The target was elongation factor P from Rhodospirillales.

Target sequence: MRRLVILTIAVLTALPAVAQEEAATLRLACKADNPTLEAGPFAFSIDEKRGEASETVSGKNYGVMSYRDGFGLYDPAAGRSALVFRIDRVSGRFARIDKQIKVEGSCEKVERKF

Starting minibinder: SIKKSLESLNEKQRYFVVMELQEAVSDNEKLLKKIRKFGKSSDKKAELIKIAKELDKKIVLAALKAARREFGDSVQ

Co-folded model of the target and the binder:
Amino acid sequence: MRRLVILTIAVLTALPAVAQEEAATLRLACKADNPTLEAGPFAFSIDEKRGEASETVSGKNYGVMSYRDGFGLYDPAAGRSALVFRIDRVSGRFARIDKQIKVEGSCEKVERKF
Amino acid sequence: SIKKSLESLNEKQRYFVVMELQEAVSDNEKLLKKIRKFGKSSDKKAELIKIAKELDKKIVLAALKAARREFGDSVQ
């Protein structure tokens, strides 16, 4: 009887692995250096494993190309050559690169509170 | 050489270089239009080489340096 309780406790140790997969989504809060450009803010939720991102302020979805030092976000309707954002994971810098208007700024990682 | 380096790229490395070029010329709509042709091309290796010939060599060299930093020696 007491030895059966020990075996059931060992099953509970599997739960941390599920939580680790949820932490794979990266959330970034980004804003432009120049407030007069009215560019942003941007709130990205990036799933690198699926190659998918969403920007919650606009409701737009992006494809993701992941690199060691950053990400390229692209318009999935126009394909990987339709790059919109570059985000540098080392510096925290971002740039919008699809238009002549120069928009660049910084991102901060947003941790889940709950 | 620049051409040799561009020929050595695999698909992922080519998209990385295009991203570097696009950011470097993002303030120039004429050059942005040239870079957009990359995505429409059926031969992306050849198209990247054509685009690179139309850009300032310093911009192309900087993009290749960034690619060597990202991917290591697989980028010549």

All structures and binding outcomes described here were computed, and none was measured.

The first mutant, M19F, was predicted to bind much worse than the starting design, which remained the baseline. Met19, on the binder's second helix, had rested against Tyr67, Leu83 and Arg86 of the target, whereas the phenylalanine version could not be placed reliably. Both side chains are hydrophobic, so the likely difficulty was shape: methionine can bend to fit among its neighbours, and a rigid ring cannot.

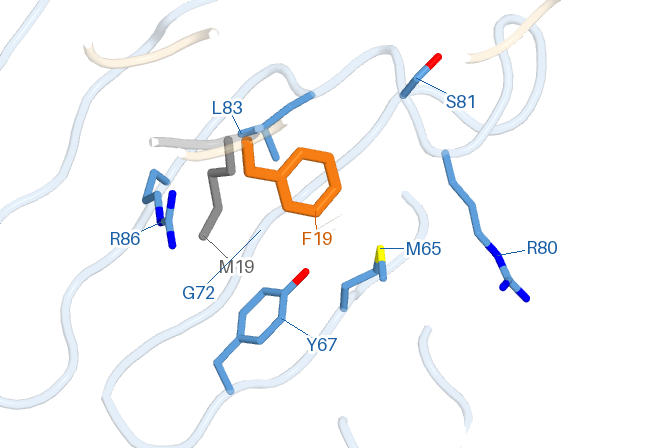
M19F near target Tyr67, Leu83 and Arg86, with the old side chain in gray, the new one in orange and target residues in blue. These views use one predicted model apiece and draw its polar contacts as dashes; the text follows the consensus of the predictions, so the two can differ.

S26P+L32Q was computed to be strongly unfavorable and was discarded. Binder Ser26, in a loop, had only grazed target Ile97, Lys99 and Gln100, while Leu32 on the third helix had leaned on target Lys99. No dependable complex emerged for the mutant. Proline may have distorted the loop, or glutamine may have spoiled a nonpolar contact, but the effects could not be separated.

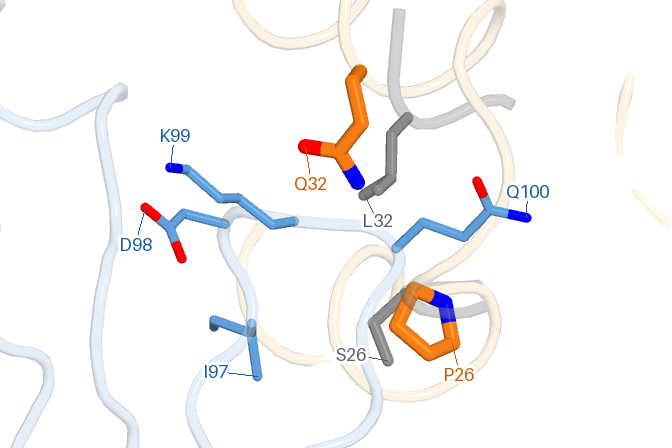
S26P+L32Q overlaid on the earlier design's pose, beside target Ile97, Lys99 and Gln100.

F16S came out far behind the baseline in the prediction. The ring of Phe16, on the binder's second helix, had lain against target Tyr67, and without it the binding arrangement became uncertain. A small, polar serine presumably could not replace the broad surface that one aromatic ring offers another.

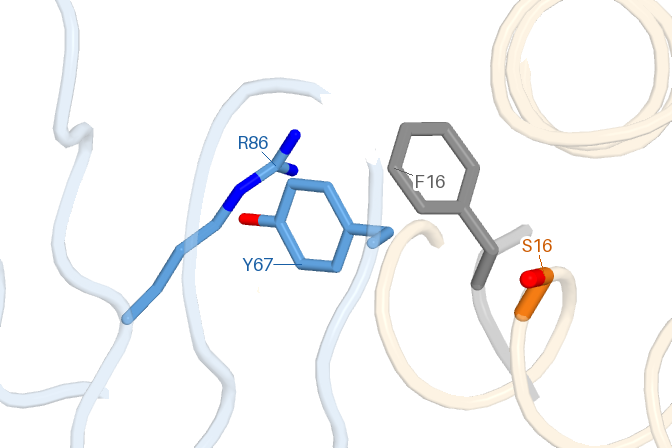
F16S with target Tyr67 and Arg86.

Q22W was predicted to bind far worse. From the second helix, binder Gln22 had formed hydrogen bonds to the backbone of target Leu83 and Ile97 and had also pressed against Ile97. The mutant had no trustworthy placement on the target. Tryptophan was probably too bulky for a position so close to the target's main chain.

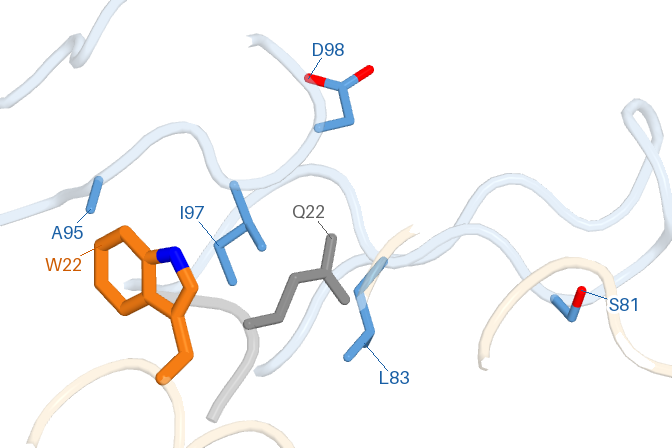
Q22W among target Ser81, Leu83, Ala95, Ile97 and Asp98.

On the binder's fifth helix, E70I was computed to be highly unfavorable. Glu70 had lain along target Tyr67 and Arg68 and had hydrogen-bonded to the backbone of Arg68, despite sitting near the like charge of target Asp69. Isoleucine removed that charge, yet left no convincing complex. Its side chain cannot accept a hydrogen bond, which suggested that the bond and the fit of glutamate outweighed any repulsion.

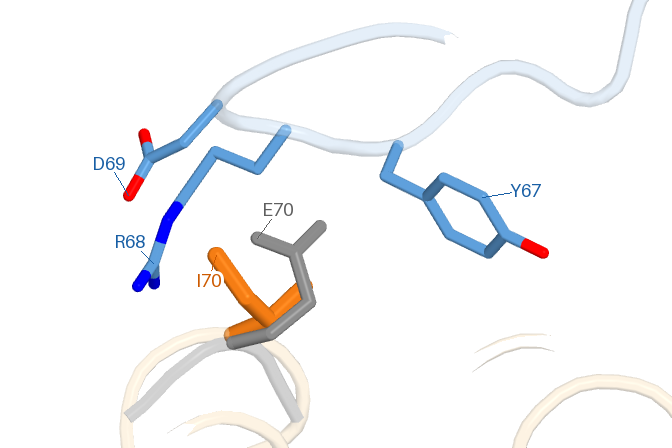
E70I superimposed on the earlier design's pose, with target Tyr67, Arg68 and Asp69.

With Q22P, the binder fell far behind in the prediction. Proline could not supply the hydrogen bonds that Gln22 had made to target Leu83 and Ile97, and the mutant's position on the target was unresolved. Proline also lacks the backbone amide hydrogen that a helix relies on, so it may have bent the second helix and displaced neighbouring interface residues.

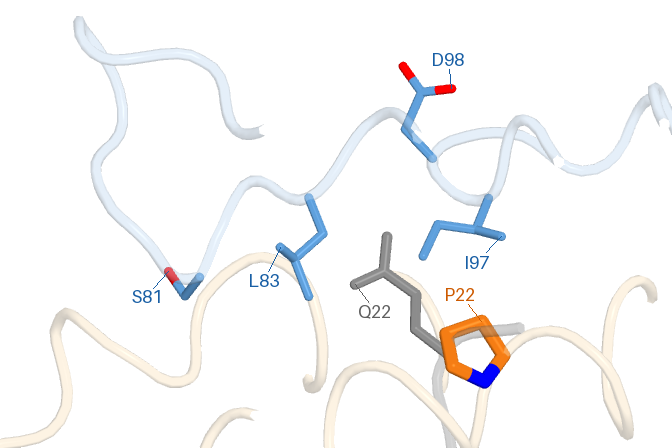
Q22P overlaid on the earlier design's pose, near target Leu83 and Ile97.

Q22S was predicted to bind better and became the baseline. Serine gave up the glutamine's hydrogen bonds and only brushed target Ser81 and Ile97, but contacts shifted elsewhere. Binder Val18 now met target Ser81, and binder Arg36 gained a backbone hydrogen bond to Ser81 and contact with Ala82. In exchange, Arg36 lost its bond to the backbone of target Asp98, and binder Leu32 left target Lys99. A small residue compatible with the helix may have let the binder settle against the Ser81 loop, as neither bulky tryptophan nor helix-breaking proline would.

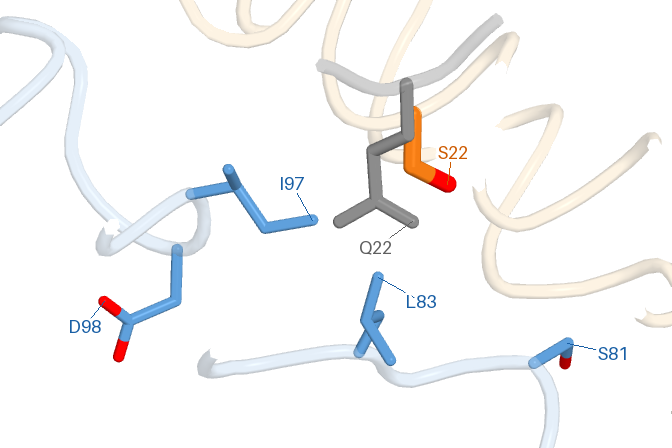
Q22S with target Ser81, Leu83, Ile97 and Asp98.

F16R+K37R came out behind the Q22S baseline in the prediction and was not kept. Binder Arg16 preserved the packing and backbone hydrogen bond that Phe16 had made with target Tyr67, and it added a salt bridge to target Asp69, but it also approached the positive charge of target Arg86. On the third helix, Arg37 lost the faint contact of Lys37 with target Ser81. Elsewhere, binder Lys12 gained a backbone hydrogen bond to Tyr67, while binder Phe38 and Phe71 lost their packing against Ser81 and Tyr67, respectively. Repulsion and lost packing plausibly outweighed the new bonds, although neither substitution was tested alone.

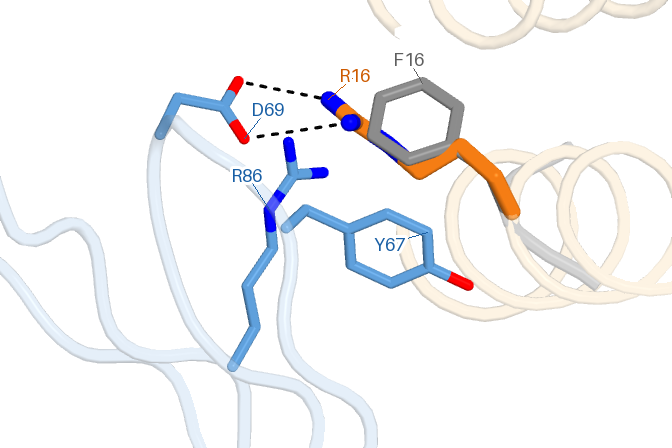
F16R with target Tyr67, Asp69 and Arg86.

Y15F was computed to be very unfavorable. Tyr15, on the binder's second helix, had nestled against target Met65, Arg80 and Ser81, and removing just its hydroxyl left no reliable model of the complex. Those packing contacts did not explain so large an effect, since phenylalanine retains the ring.

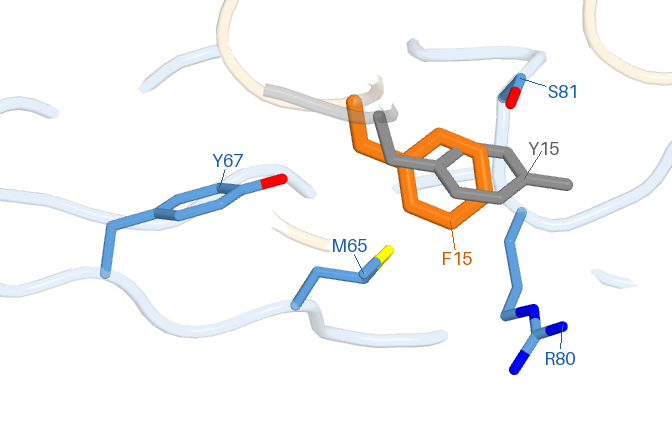
Y15F beside target Met65, Tyr67, Arg80 and Ser81.

The L32V mutant was predicted to bind worse. In the baseline, binder Leu32 made only glancing contact with target Ile97, and the shorter valine had no consistent contact with the target. So small a loss was at best a partial explanation. Valine, which branches close to the backbone, may also have suited the third helix less well.

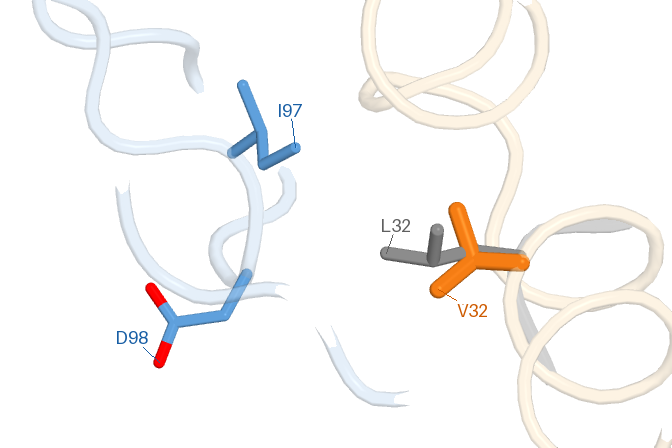
L32V near target Ile97 and Asp98.

The prediction put G39M+R69H far behind the baseline. Both binder positions had made hydrogen bonds through their main chains, Gly39 on the third helix to target Ser81 and Arg69 on the fifth to target Arg68. The mutant could not be positioned with any certainty. Adding a side chain at position 39 might have crowded the target loop, but the histidine could equally have been responsible.

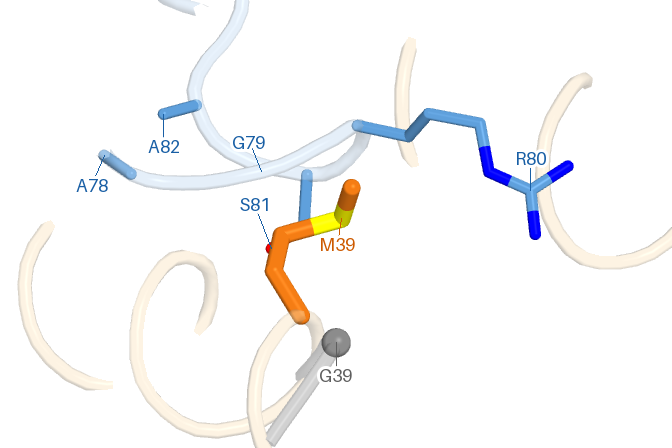
G39M laid onto the earlier design's pose, beside target Ala78, Gly79, Arg80, Ser81 and Ala82.

F71W was predicted to bind much worse. Phe71, on the binder's fifth helix, had been among the side chains gathered around target Tyr67, and tryptophan there yielded no credible bound arrangement. Aromatic character alone was apparently insufficient, perhaps because the larger double ring did not fit the available space.

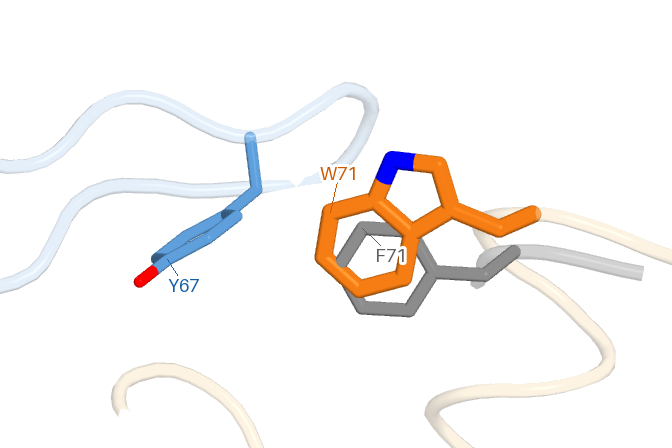
F71W next to target Tyr67.

R69V was computed to be strongly unfavorable. Binder Arg69 had engaged target Arg68 through a backbone hydrogen bond, which valine could in principle also form, yet the mutant found no well-defined position. The contact therefore did not account for the result. One possibility was that valine, a poorer helix former, disturbed the segment carrying binder Glu70 and Phe71.

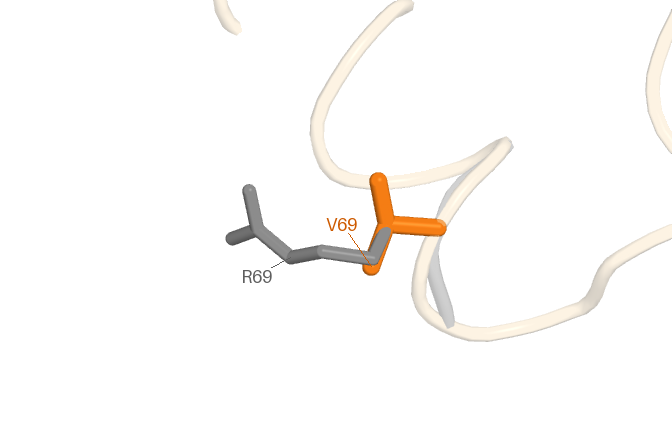
R69V overlaid on the earlier design's pose, with no target residue near enough to be drawn.

M19F, now made on the Q22S baseline, again came out far behind in the prediction. Binder Met19 had still been lodged against target Tyr67, Leu83 and Arg86, and phenylalanine once more left the complex uncertain. The smaller residue at nearby position 22 had apparently not made the site any more accommodating to a ring.

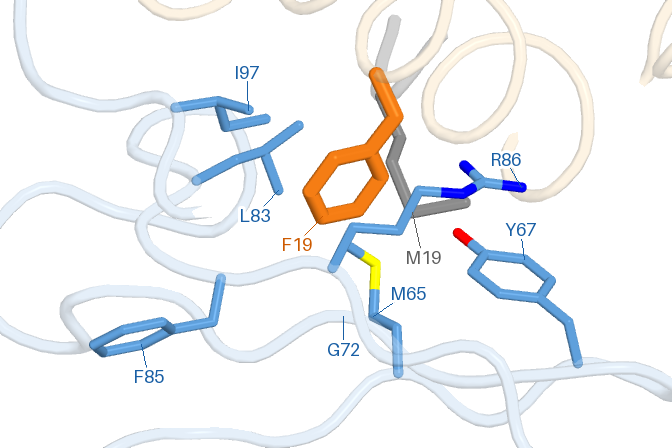
M19F among target Tyr67, Leu83, Phe85, Arg86 and Ile97.

S26L was computed to be favorable and joined Q22S in the baseline. Binder Ser26 had by this stage been resting against target Ile97. Leucine kept that contact and extended it to target Lys102, while binder Glu29 gained contact with target Gln100. A larger aliphatic side chain probably covered more of the isoleucine and the hydrocarbon stem of the lysine, without restricting the loop's backbone as proline would.

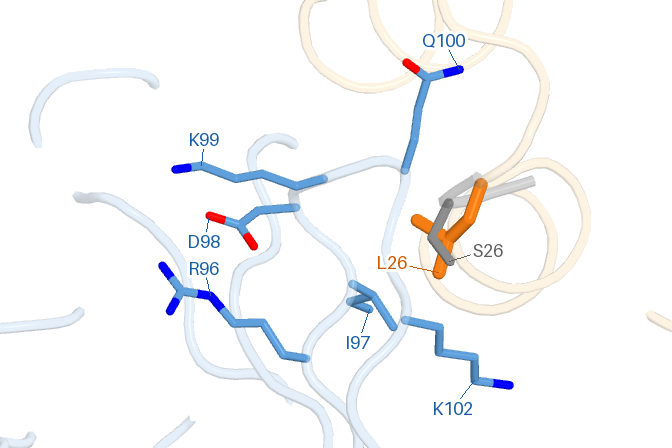
S26L with target Ile97, Lys99, Gln100 and Lys102.

N10D+K37A was predicted to bind better, and both substitutions were carried forward. Binder position 10, in a loop, had no persistent contact with the target as either asparagine or aspartate, and position 37 only skimmed target Ser81 as either lysine or alanine. Direct contacts thus did not explain the gain. Both changes made the binder's charge more negative, which might have suited a site rich in arginine and lysine, but neither could be credited individually.

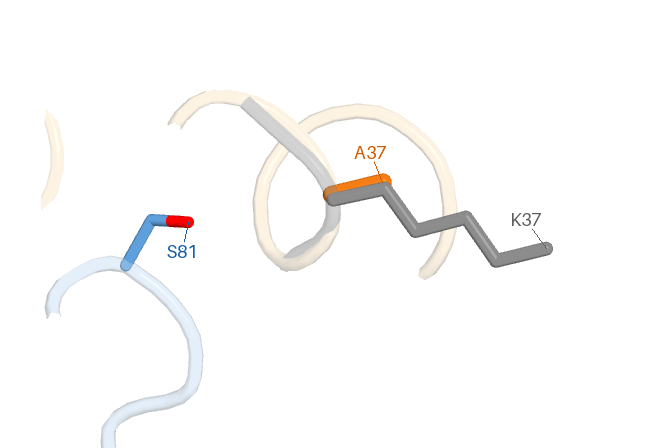
K37A beside target Ser81.

D27S+E29P fell far behind this new baseline in the prediction. Asp27, in a binder loop, had lightly touched target Gln100, and Glu29 on the third helix had packed against the same residue. The mutant gave no reliable complex. Proline may have altered the start of that helix, or the loss of aspartate may have destabilized the turn leading into it.

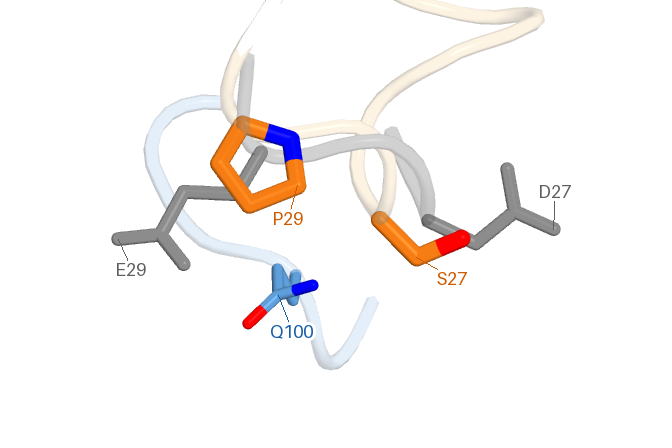
D27S+E29P superimposed on the earlier design's pose, with target Gln100.

K57P was predicted to bind about as well as the baseline and was not adopted. Neither lysine nor proline at this position on the binder's fifth helix made lasting contact with the target. Lying outside the interface probably helped the site tolerate a residue that often disrupts helices.

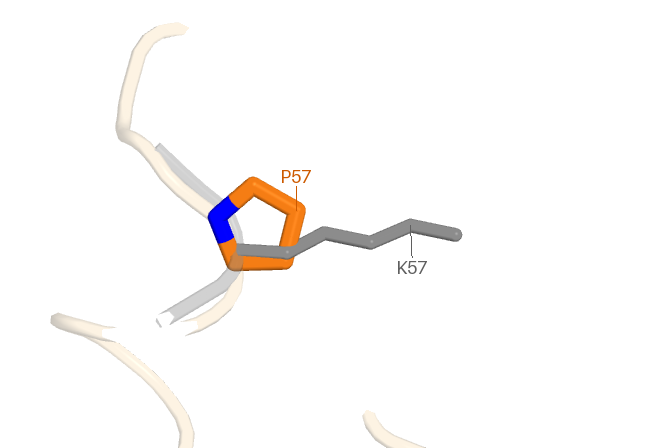
K57P, with no target residue close enough to be shown.

Y15F, repeated on the baseline carrying N10D+Q22S+S26L+K37A, was predicted to bind worse and was set aside. This time the complex could be modelled. Binder Tyr15 had lain against target Arg80 and Ser81, and Phe15 kept those contacts while also reaching target Met65. Packing again failed to explain the loss, though the hydroxyl may have suited the polar surroundings of Arg80 and Ser81.

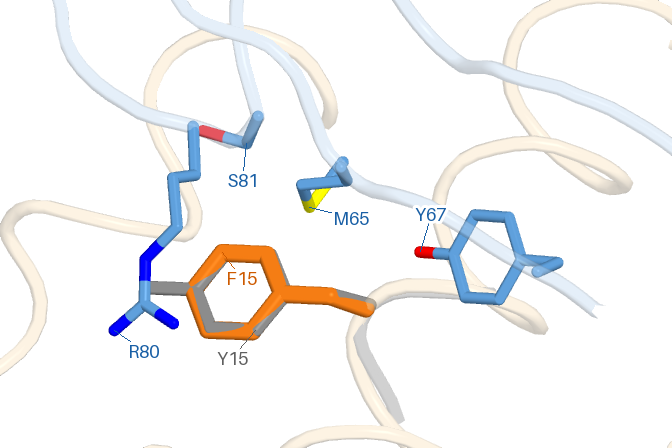
Y15F with target Met65, Tyr67, Arg80 and Ser81.

The best design overall was N10D+Q22S+S26L+K37A, which had a confidently modelled interface and was predicted to bind far better than the starting minibinder.

Final sequence: SIKKSLESLDEKQRYFVVMELSEAVLDNEKLLKKIRAFGKSSDKKAELIKIAKELDKKIVLAALKAARREFGDSVQ

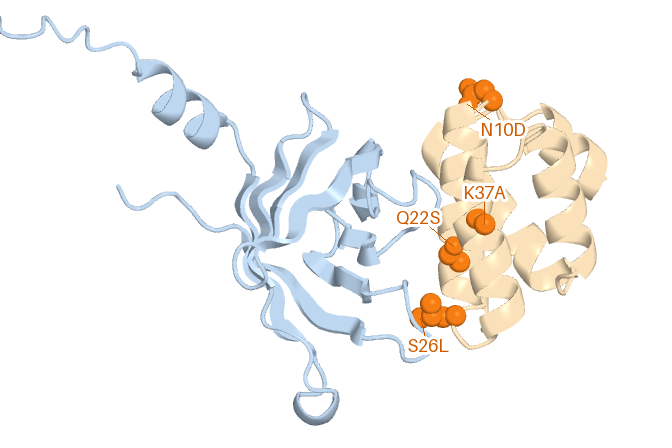
The whole final complex, with the target in pale blue, the binder in pale orange and the side chains changed by N10D+Q22S+S26L+K37A as orange spheres.

Taken together, the predictions favored a binder that surrounded target Tyr67 with closely fitted side chains: Lys12, Phe16 and Met19 from the second helix, and Glu70 and Phe71 from the fifth. Flexible methionine was preferred at position 19, and phenylalanine at 16 and 71. Beside them, binder Arg69 and Glu70 hydrogen-bonded to target Arg68, and neither tolerated the branched hydrophobic residue tried in its place.

Around target Ser81, the preferred binder had tyrosine at position 15 and a small serine at 22, with Val18 packing against the target loop and the backbones of Arg36, Phe38 and Gly39 hydrogen-bonding to it. Along the target stretch from Ile97 to Lys102, the predictions favored an aliphatic leucine at binder position 26, with Glu29 against target Gln100 and Leu32 retained. Acidic binder residues matched the site's positive charges in the final model, Glu11 pairing with target Arg80, Glu20 with Arg86, and Glu23 with Arg86 and Lys102, although no mutant tested these positions.

The changes to avoid, by the same predictions, were bulkier rings at binder positions 19, 22 and 71, serine in place of the ring at 16, loss of the hydroxyl at 15, valine at 32 or 69, isoleucine at 70 and proline at 22. Proline at 26 or 29, arginine at 16 and methionine at 39 were also suspect, though each was seen only alongside another substitution.